# Building a nanobody loop against a DUF4376 domain protein

The target is a DUF4376 domain-containing protein from Bacteroidales.

Target sequence: MNKAIYTERKTLVKYDDNRYMAYLNEEVIEDYVPEVRDGEEAPEPVTGYAYTGTEPDGGTLIASGDMSRDSLINGIIRSRYSQTEEDAIKTHQIELFKNPDIAKAGDYEAEWEAFNAFRTEAIATVDRWLE

Starting nanobody, numbered sequentially along the chain: EVQLLESGGGLVQPGGSLRLSCAASGRAVSLLTMGWFRQAPGKGREFVATIQNIGGTTYYGDSVKGRFTISRDNSKNTAYLQMNSLRAEDTAVYYCAADEAKLTNPSNRYLYDYWGQGTQVTVSS

Folding the sequences together gives this model.
């Protein structure tokens, strides 16, 4: 993962017919003072926006054919989880419901919580973009 | 929660050496980008060194390049700053910093989420 900071908020940019560059995991820095060269006065503080992603600029390539809510959410989820991985996580919850005493119960609970937190954040992110 | 604790500061003569340590807790140091910054009285924080997470690429400030070496020991969950050929201008409070991502600009202190409380290094005849 790569982290970069900007002086303007970034959301997403069309990359090609089937992909967008999405700027995820936003951190807001209220009194960011950009670096200056030796001998220059520090500029006035501005709001900074940091993004963490898979790409060198802090963005993440997501697969989406359009800007529909469900397509963007799925694109974000697929950037971290394959469909097979998601299906397995859900199946493990069914196994845990049927038999709470299985040896892997803790592992299955942890992976569900991680997946659900990621999915919840993806939904919140897309809703902010499209509001 | 990631916590960082610096140690190894002290008084040293010009030309001497010190090794600073930064013990991390709450996350494996192999998953952290670890950095050192320093602050002399009346000055802003100056970039000293960084070792990126996975891959271990190192970066140094121009004023310390060739004299200081950053490293880590995953078994002790600790990063180190080896400081050789110390000069009076190296006198500062040295801060350990960390982040969970690879940093696009390691000299930018605003990219580091976690900070230690600092350890004093004094270089004086």
């Amino acid at each position: 993962m790569n982290k970069a900071i900007y002086t303007e908020r970034k959301t997403l940019v069309k990359y090609d017919d089937n992909r967008y560059m999405a700027y995820l995991n936003e951190e807001v820095i209220e009194d960011y003072v950009p670096e200056v060269r030796d001998g220059e006065e520090a500029p006035e503080p501005v709001t900074g926006y940091a993004y963490t992603g898979t790409e060198p600029d802090g963005g993440t390539l997501i697969a989406s054919g359009d800007m529909s809510r469900d397509s963007l959410i799925n694109g974000i989820i697929r950037s971290r989880y394959s469909q097979t991985e998601e299906d397995a996580i859900k199946t493990h919850q069914i196994e845990l419901f049927k038999n709470p005493d299985i040896a892997k119960a803790g592992d299955y609970e942890a992976e569900w919580e991680a997946f659900n937190a990621f999915r919840t954040e993806a939904i919140a992110t897309v809703d902010r973009w499209l509001e | 929660e990631v916590q960082l604790l610096e140690s190894g500061g002290g008084l040293v003569q010009p030309g001497g050496s010190l090794r600073l340590s930064c013990a991390a807790s709450g996350r494996a140091v192999s998953l952290l980008t670890m950095g050192w910054f320093r602050q002399a009285p009346g000055k802003g924080r100056e970039f000293v060194a960084t070792i990126q997470n996975i891959g271990g690429t190192t970066y140094y400030g121009d004023s310390v390049k060739g004299r200081f070496t950053i490293s880590r020991d995953n078994s002790k969950n600790t990063a180190y700053l080896q400081m050789n050929s110390l000069r009076a201008e190296d006198t500062a409070v040295y801060y350990c910093a960390a982040d969970e991502a690879k940093l696009t600009n390691p000299s930018n202190r605003y990219l580091y989420d976690y900070w230690g409380q600092g350890t004093q290094v004094t270089v004086s005849s």

Every structure and every binding outcome described here is a computer prediction; none has been measured in a laboratory.

## K102N + S107I

Both mutations fall in CDR3, the nanobody's third binding loop. In the template, K102 pairs backbone to backbone with the target's M1 and K3, while the side chain of S107 hydrogen-bonds to the target's E35. The first mutation replaces a long, charged side chain with a short, polar one; the second replaces a small polar side chain with a larger, nonpolar one.

The double mutant ranks higher than the starting design and becomes the template. N102 keeps the backbone pairing and adds a hydrogen bond to the target's N2, whereas I107 gives up the hydrogen bond and rests against E35 instead. The extra polar contact with N2 probably helps, but the two mutations are not separated.

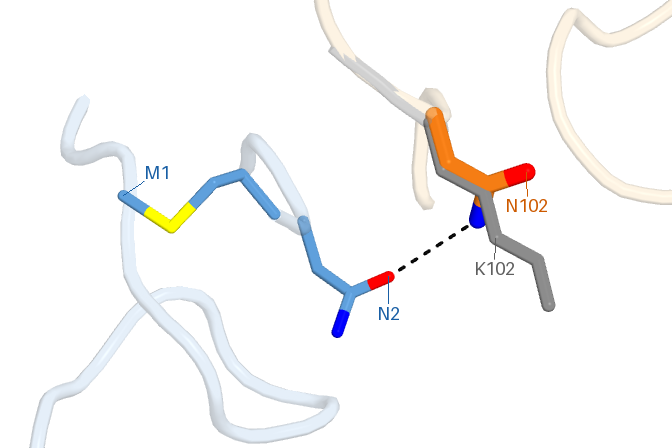
Close-up of K102N near target residues M1 and N2, with the old side chain in gray, the new one in orange and the target in blue. Throughout, dashed lines are the polar contacts of just the one model drawn; the text goes by what most predictions agree on, which may be fewer bonds.

## D99F + I107R

D99 sits near the start of CDR3, where its negative charge forms a salt bridge with the target's K3. I107, newly in place, lies against E35. The mutant puts an aromatic ring at 99 and a positive charge at 107.

The model considers this mutant far less likely to bind, and the template stays as it is. The model no longer settles on a dependable placement, so no new contacts can be read. Phenylalanine has no charge with which to hold K3, which may explain much of the loss. R107 would bring a charge opposite to that of E35, but its own effect is hidden.

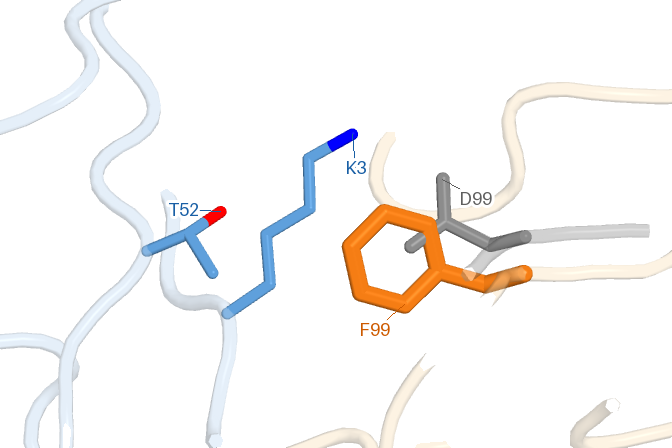
Close-up of D99F, with target residues K3 and T52.

## N105S + Y110H

N105 has only a slight contact with E35 in the template. Y110, further along CDR3, lies against the target's I29, Y32 and V33. Serine is a smaller polar residue than asparagine; histidine keeps an aromatic ring but is smaller and more polar than tyrosine.

The result is a large predicted loss, and the template is kept. The binding pose becomes unreliable, leaving no contacts to compare. Since N105 contributes little contact, the change at 110 is the likelier cause: histidine may cover this partly greasy patch less well.

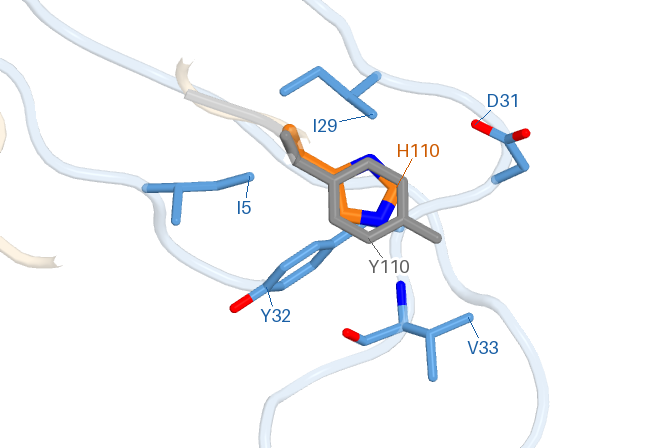
Close-up of Y110H, with target residues I5, I29, D31, Y32 and V33.

## D99E + N102Q + Y110I

Three CDR3 positions change together. D99 holds the salt bridge to K3, N102 pairs with M1 and K3 and hydrogen-bonds to N2, and Y110 covers I29, Y32 and V33. Glutamate and glutamine each lengthen the side chain while keeping its chemical character; isoleucine keeps tyrosine's greasiness but not its ring or hydroxyl.

This mutant ranks far lower, so none of the three mutations is carried forward. The model cannot place the loop with any assurance. Negative charge at 99 is evidently not enough to rescue the combination, and the missing aromatic ring at 110 may contribute. Which mutation does the most damage remains open.

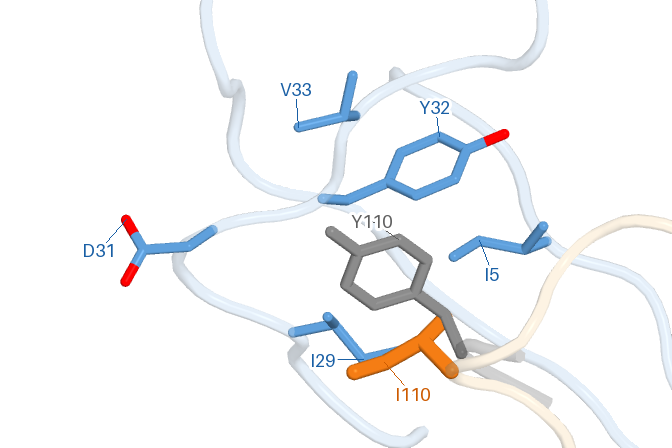
Close-up of Y110I, with target residues I5, I29, D31, Y32 and V33.

## A101Q + T104Y + Y110M

A101 makes a small contact with K3. T104 is busier: its backbone pairs with that of K3, its side chain hydrogen-bonds to K3's backbone, and it also touches A4. Y110 again covers I29, Y32 and V33. The mutant has a longer polar residue at 101, a bulky aromatic one at 104 and a flexible, nonpolar one at 110.

Together, these mutations are predicted to be strongly harmful, and the template does not change. No trustworthy pose remains. Tyrosine is much larger than threonine and may not fit where the loop runs close to K3 and A4, although the other two mutations could also be responsible.

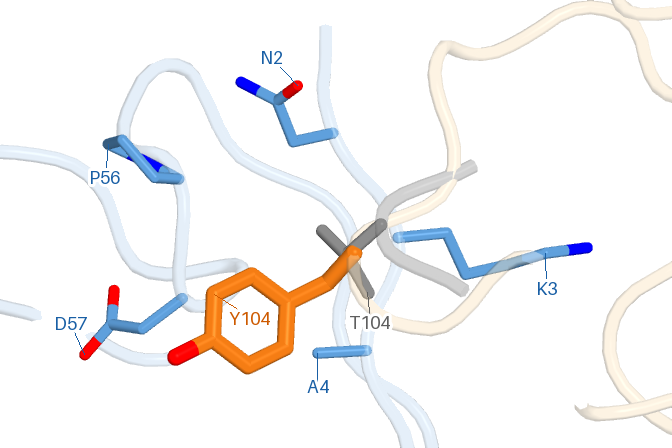
Close-up of T104Y, with target residues N2, K3, A4, P56 and D57.

## N105V + Y110G

This mutant returns to the pair of positions 105 and 110. N105 still has its slight contact with E35, and Y110 its broad contact with I29, Y32 and V33. Valine makes 105 nonpolar; glycine removes the side chain at 110 altogether.

By the model, binding becomes much less likely, and the template stands. The predicted placement is again too uncertain to interpret. Glycine leaves nothing to cover I29, Y32 and V33, which offers a plausible reason, though V105 is not tested alone.

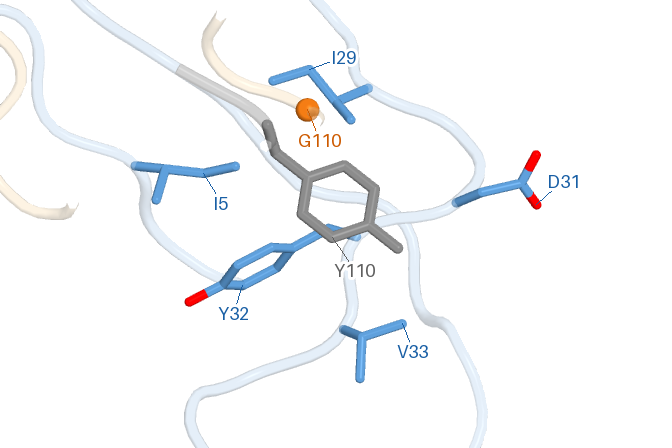
Close-up of Y110G, with target residues I5, I29, D31, Y32 and V33.

## D99N + N102D

Here the two residues in effect trade identities. D99 provides the salt bridge to K3; N102 provides the backbone pairing with M1 and K3 and the hydrogen bond to N2. The mutant therefore keeps its overall charge but moves the negative group from 99 to 102.

The swap brings a large predicted loss and is not kept. The model gives no dependable arrangement of the loop. Neutral asparagine at 99 cannot form a salt bridge with K3, and a negative charge three positions along apparently does not make up for it.

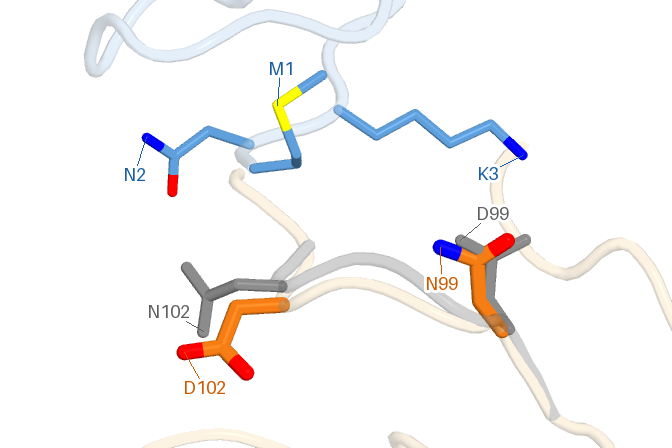
D99N and N102D laid onto the earlier design's pose, with target residues M1, N2 and K3.

## T104V + N108D

T104 combines backbone pairing to K3 with a side-chain hydrogen bond to K3's backbone and contact with A4. N108 hydrogen-bonds to the target's Y32. Valine is close to threonine in size but lacks its hydroxyl; aspartate is close to asparagine in size but carries a negative charge.

This mutant ranks above the template and replaces it. V104 loses the side-chain hydrogen bond yet keeps the backbone pairing and its contacts with K3 and A4. D108 keeps its bond to Y32 and now also lies against that residue, while the binder's unchanged R109 gains a salt bridge with E35. That new charge pairing may help, but the gain cannot be assigned to either mutation.

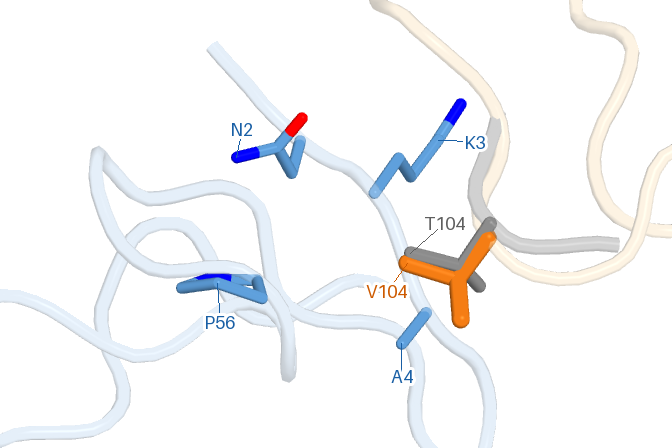
Close-up of T104V, with target residues N2, K3, A4 and P56.

## D108E + L111P

D108, now part of the template, contacts Y32 by hydrogen bond and by packing. L111, near the end of CDR3, makes a backbone hydrogen bond to K3 and lays its side chain over K3, A4 and I5. Glutamate is one carbon longer than aspartate; proline closes its side chain into a ring with its own backbone.

The mutant is predicted to be severely harmful to binding, and both mutations are dropped. The pose is no longer reliable. Proline's rigid ring restricts the backbone and may disturb the hydrogen bond to K3, but D108E cannot be cleared.

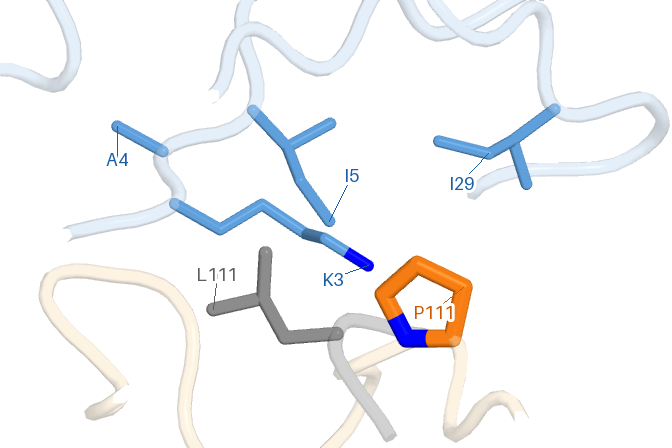
Close-up of L111P, with target residues K3, A4, I5 and I29.

## N102W + Y110L

N102 has its backbone pairing with M1 and K3 and its hydrogen bond to N2. In the current template, Y110 touches I29 and Y32, and its side chain hydrogen-bonds to the backbone of D31. The mutant places a very large aromatic residue at 102 and a nonpolar, nonaromatic one at 110.

It ranks far below the template, which is retained. No firm set of contacts survives. Leucine cannot make tyrosine's hydrogen bond to D31, and tryptophan may be too bulky for asparagine's place; the model's result does not choose between these explanations.

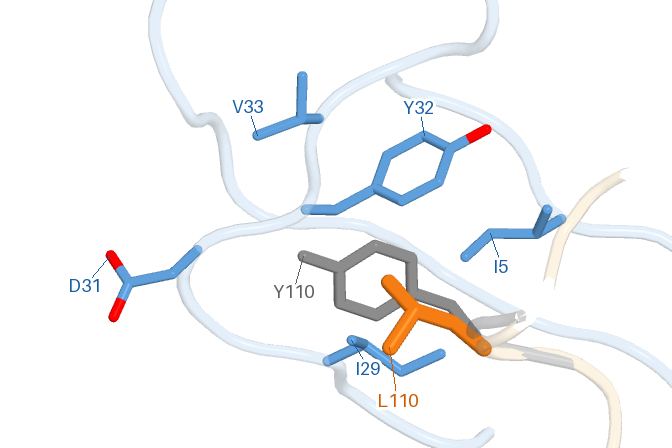
Close-up of Y110L, with target residues I5, I29, D31, Y32 and V33.

## L103K + V104T

L103 rests on K3, next to V104, which pairs with K3 through its backbone and touches A4. The first mutation adds a positive charge; the second restores the threonine found in the starting design.

By the model, this mutant is much less likely to bind, and the template remains. Its placement cannot be trusted. Threonine at 104 was tolerated in earlier templates, so suspicion falls on L103K, whose positive charge would sit close to that of K3 and probably repel it.

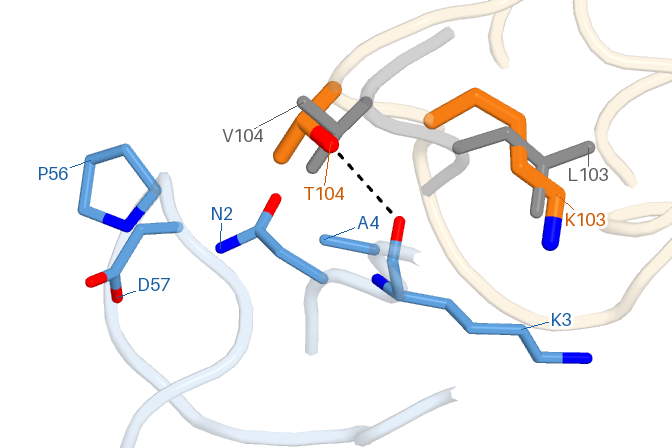
Close-up of L103K and V104T, with target residues N2, K3, A4, P56 and D57.

## I107K + D113Q

I107 now only grazes E35. D113, at the far end of CDR3, forms a salt bridge with K3 but also lies near the target's E27, which shares its negative charge. Lysine brings a positive charge to 107; glutamine removes the negative one at 113.

The pair is predicted to be harmless, with next to no change in ranking, and the template is kept. K107 lies against E35, while Q113 has no steady contact with the target. Losing the salt bridge may be offset by easing the repulsion from E27, or by the new contact at 107.

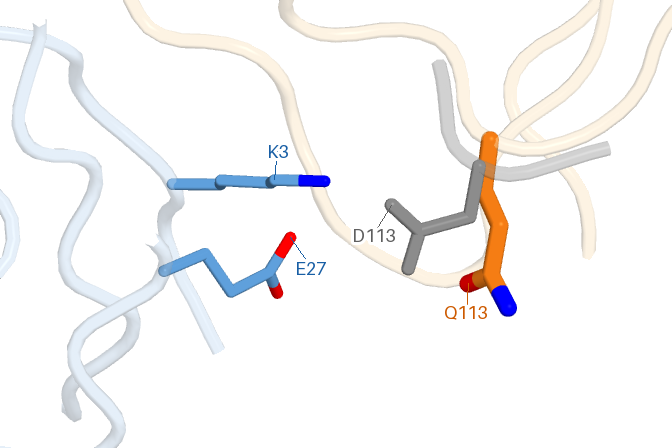
Close-up of D113Q, with target residues K3 and E27.

## A28T + A101F + L111A

A28 lies in CDR1, the first binding loop, and has no steady contact with the target. A101 touches K3. L111 bonds to K3 through its backbone and covers K3, A4 and I5 with its side chain. The mutant adds a small polar group at 28, puts a large aromatic ring at 101 and trims 111 to a methyl group.

This combination brings a predicted gain and becomes the template. T28 still makes no steady contact. F101 reaches M1, K3 and T52, while A111 keeps only the backbone bond. V104 picks up D57, but Y110 loses its contacts with I29 and D31. The broader nonpolar surface at 101 probably outweighs what is given up at 111, though no mutation is tested alone.

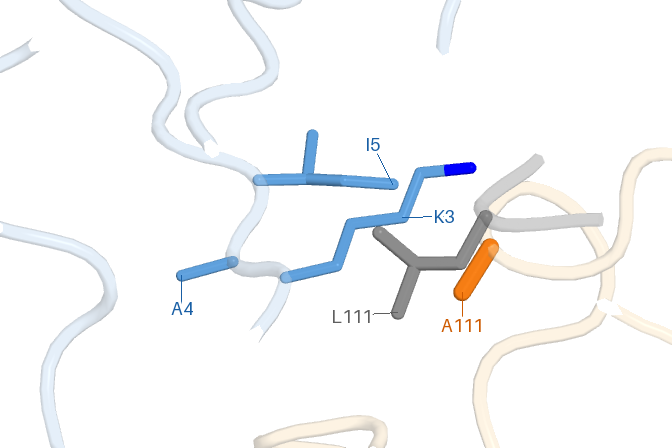
Close-up of L111A, with target residues K3, A4 and I5.

## L103A + R109K

L103 rests on K3, and R109 makes only a slight contact with E35 in this template. Alanine shortens the side chain at 103; lysine preserves the positive charge at 109.

The mutant ranks lower, a plain loss rather than a collapse, and the template holds. A103 hardly reaches K3, and K109 touches E35 as lightly as arginine did. Nearby, V104 exchanges D57 for N2, and Y110 regains I29. The lost nonpolar cover over K3 is the likeliest reason.

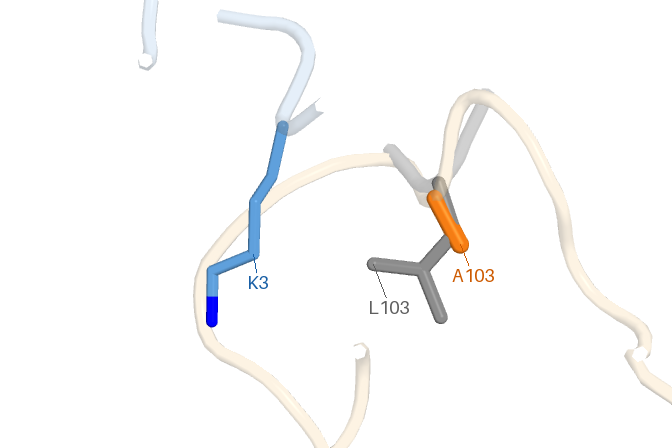
Close-up of L103A, with target residue K3.

## D99N + D108M

D99 holds its salt bridge with K3. D108 hydrogen-bonds to Y32 and lies against it, though its negative charge is also close to that of E35. Both mutations remove a negative charge, asparagine keeping the polarity and methionine replacing it with a longer, nonpolar chain.

The outcome is a large predicted loss, and the template is unchanged. The model finds no dependable pose. Removing the charge that pairs with K3 is a reasonable explanation, and methionine also cannot replace the hydrogen bond to Y32.

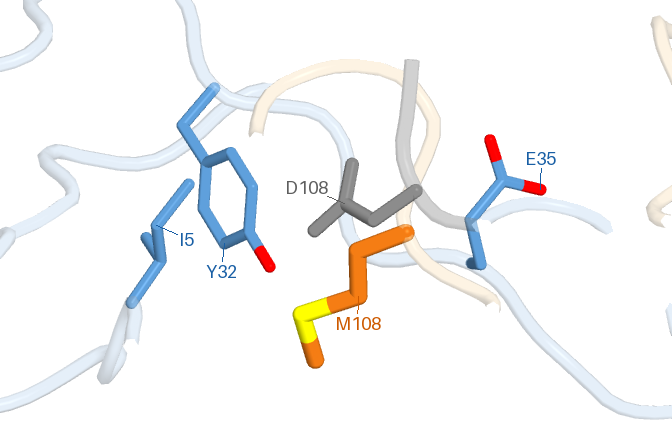
Close-up of D108M, with target residues I5, Y32 and E35.

## The best design

The best design is the A28T + A101F + L111A mutant, which also carries K102N, S107I, T104V and N108D. It ranks far above the starting nanobody, although the model's confidence in its interface is only moderate.

Final sequence: EVQLLESGGGLVQPGGSLRLSCAASGRTVSLLTMGWFRQAPGKGREFVATIQNIGGTTYYGDSVKGRFTISRDNSKNTAYLQMNSLRAEDTAVYYCAADEFNLVNPIDRYAYDYWGQGTQVTVSS

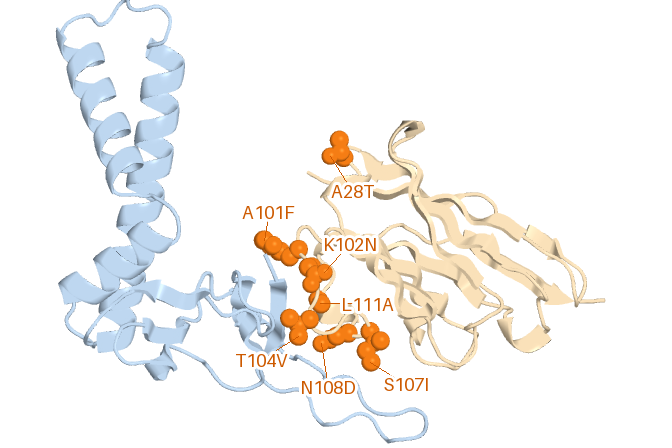
The whole final complex, with the target in pale blue, the binder in pale orange and the side chains that differ from the start as orange spheres.

## What this target wants from a binder

The predictions favor a CDR3 that runs along the target's N-terminal strand, centered on K3, and reaches over to the loop around Y32. At 99 they favor aspartate, which pairs with K3: phenylalanine, asparagine and even glutamate all appear only in mutants that fail badly, though always with other mutations. At 103, a nonpolar side chain large enough to cover K3 seems best; alanine comes with a plain loss, and lysine with a severe one.

Position 104 suits a compact residue that keeps the backbone pairing with K3. Valine and threonine both appear in working templates, while tyrosine appears only in a failed mutant. At 101, a large aromatic ring looks promising, and at 102 a short, neutral, polar residue such as asparagine does. At 111, the backbone bond to K3 seems to matter more than a large side chain, so proline is a risk.

On the Y32 side, tyrosine at 110 is the safest choice: histidine, isoleucine, methionine, glycine and leucine each accompany a large loss. Aspartate at 108 is favored for its contacts with Y32, despite its closeness to E35. Positions 107 and 113 look more forgiving, at least for the pair I107K and D113Q. Above all, the predictions advise against placing positive charge beside K3 or giving up the negative charge at 99. Because most mutations were tested in company, these remain preferences to check one at a time.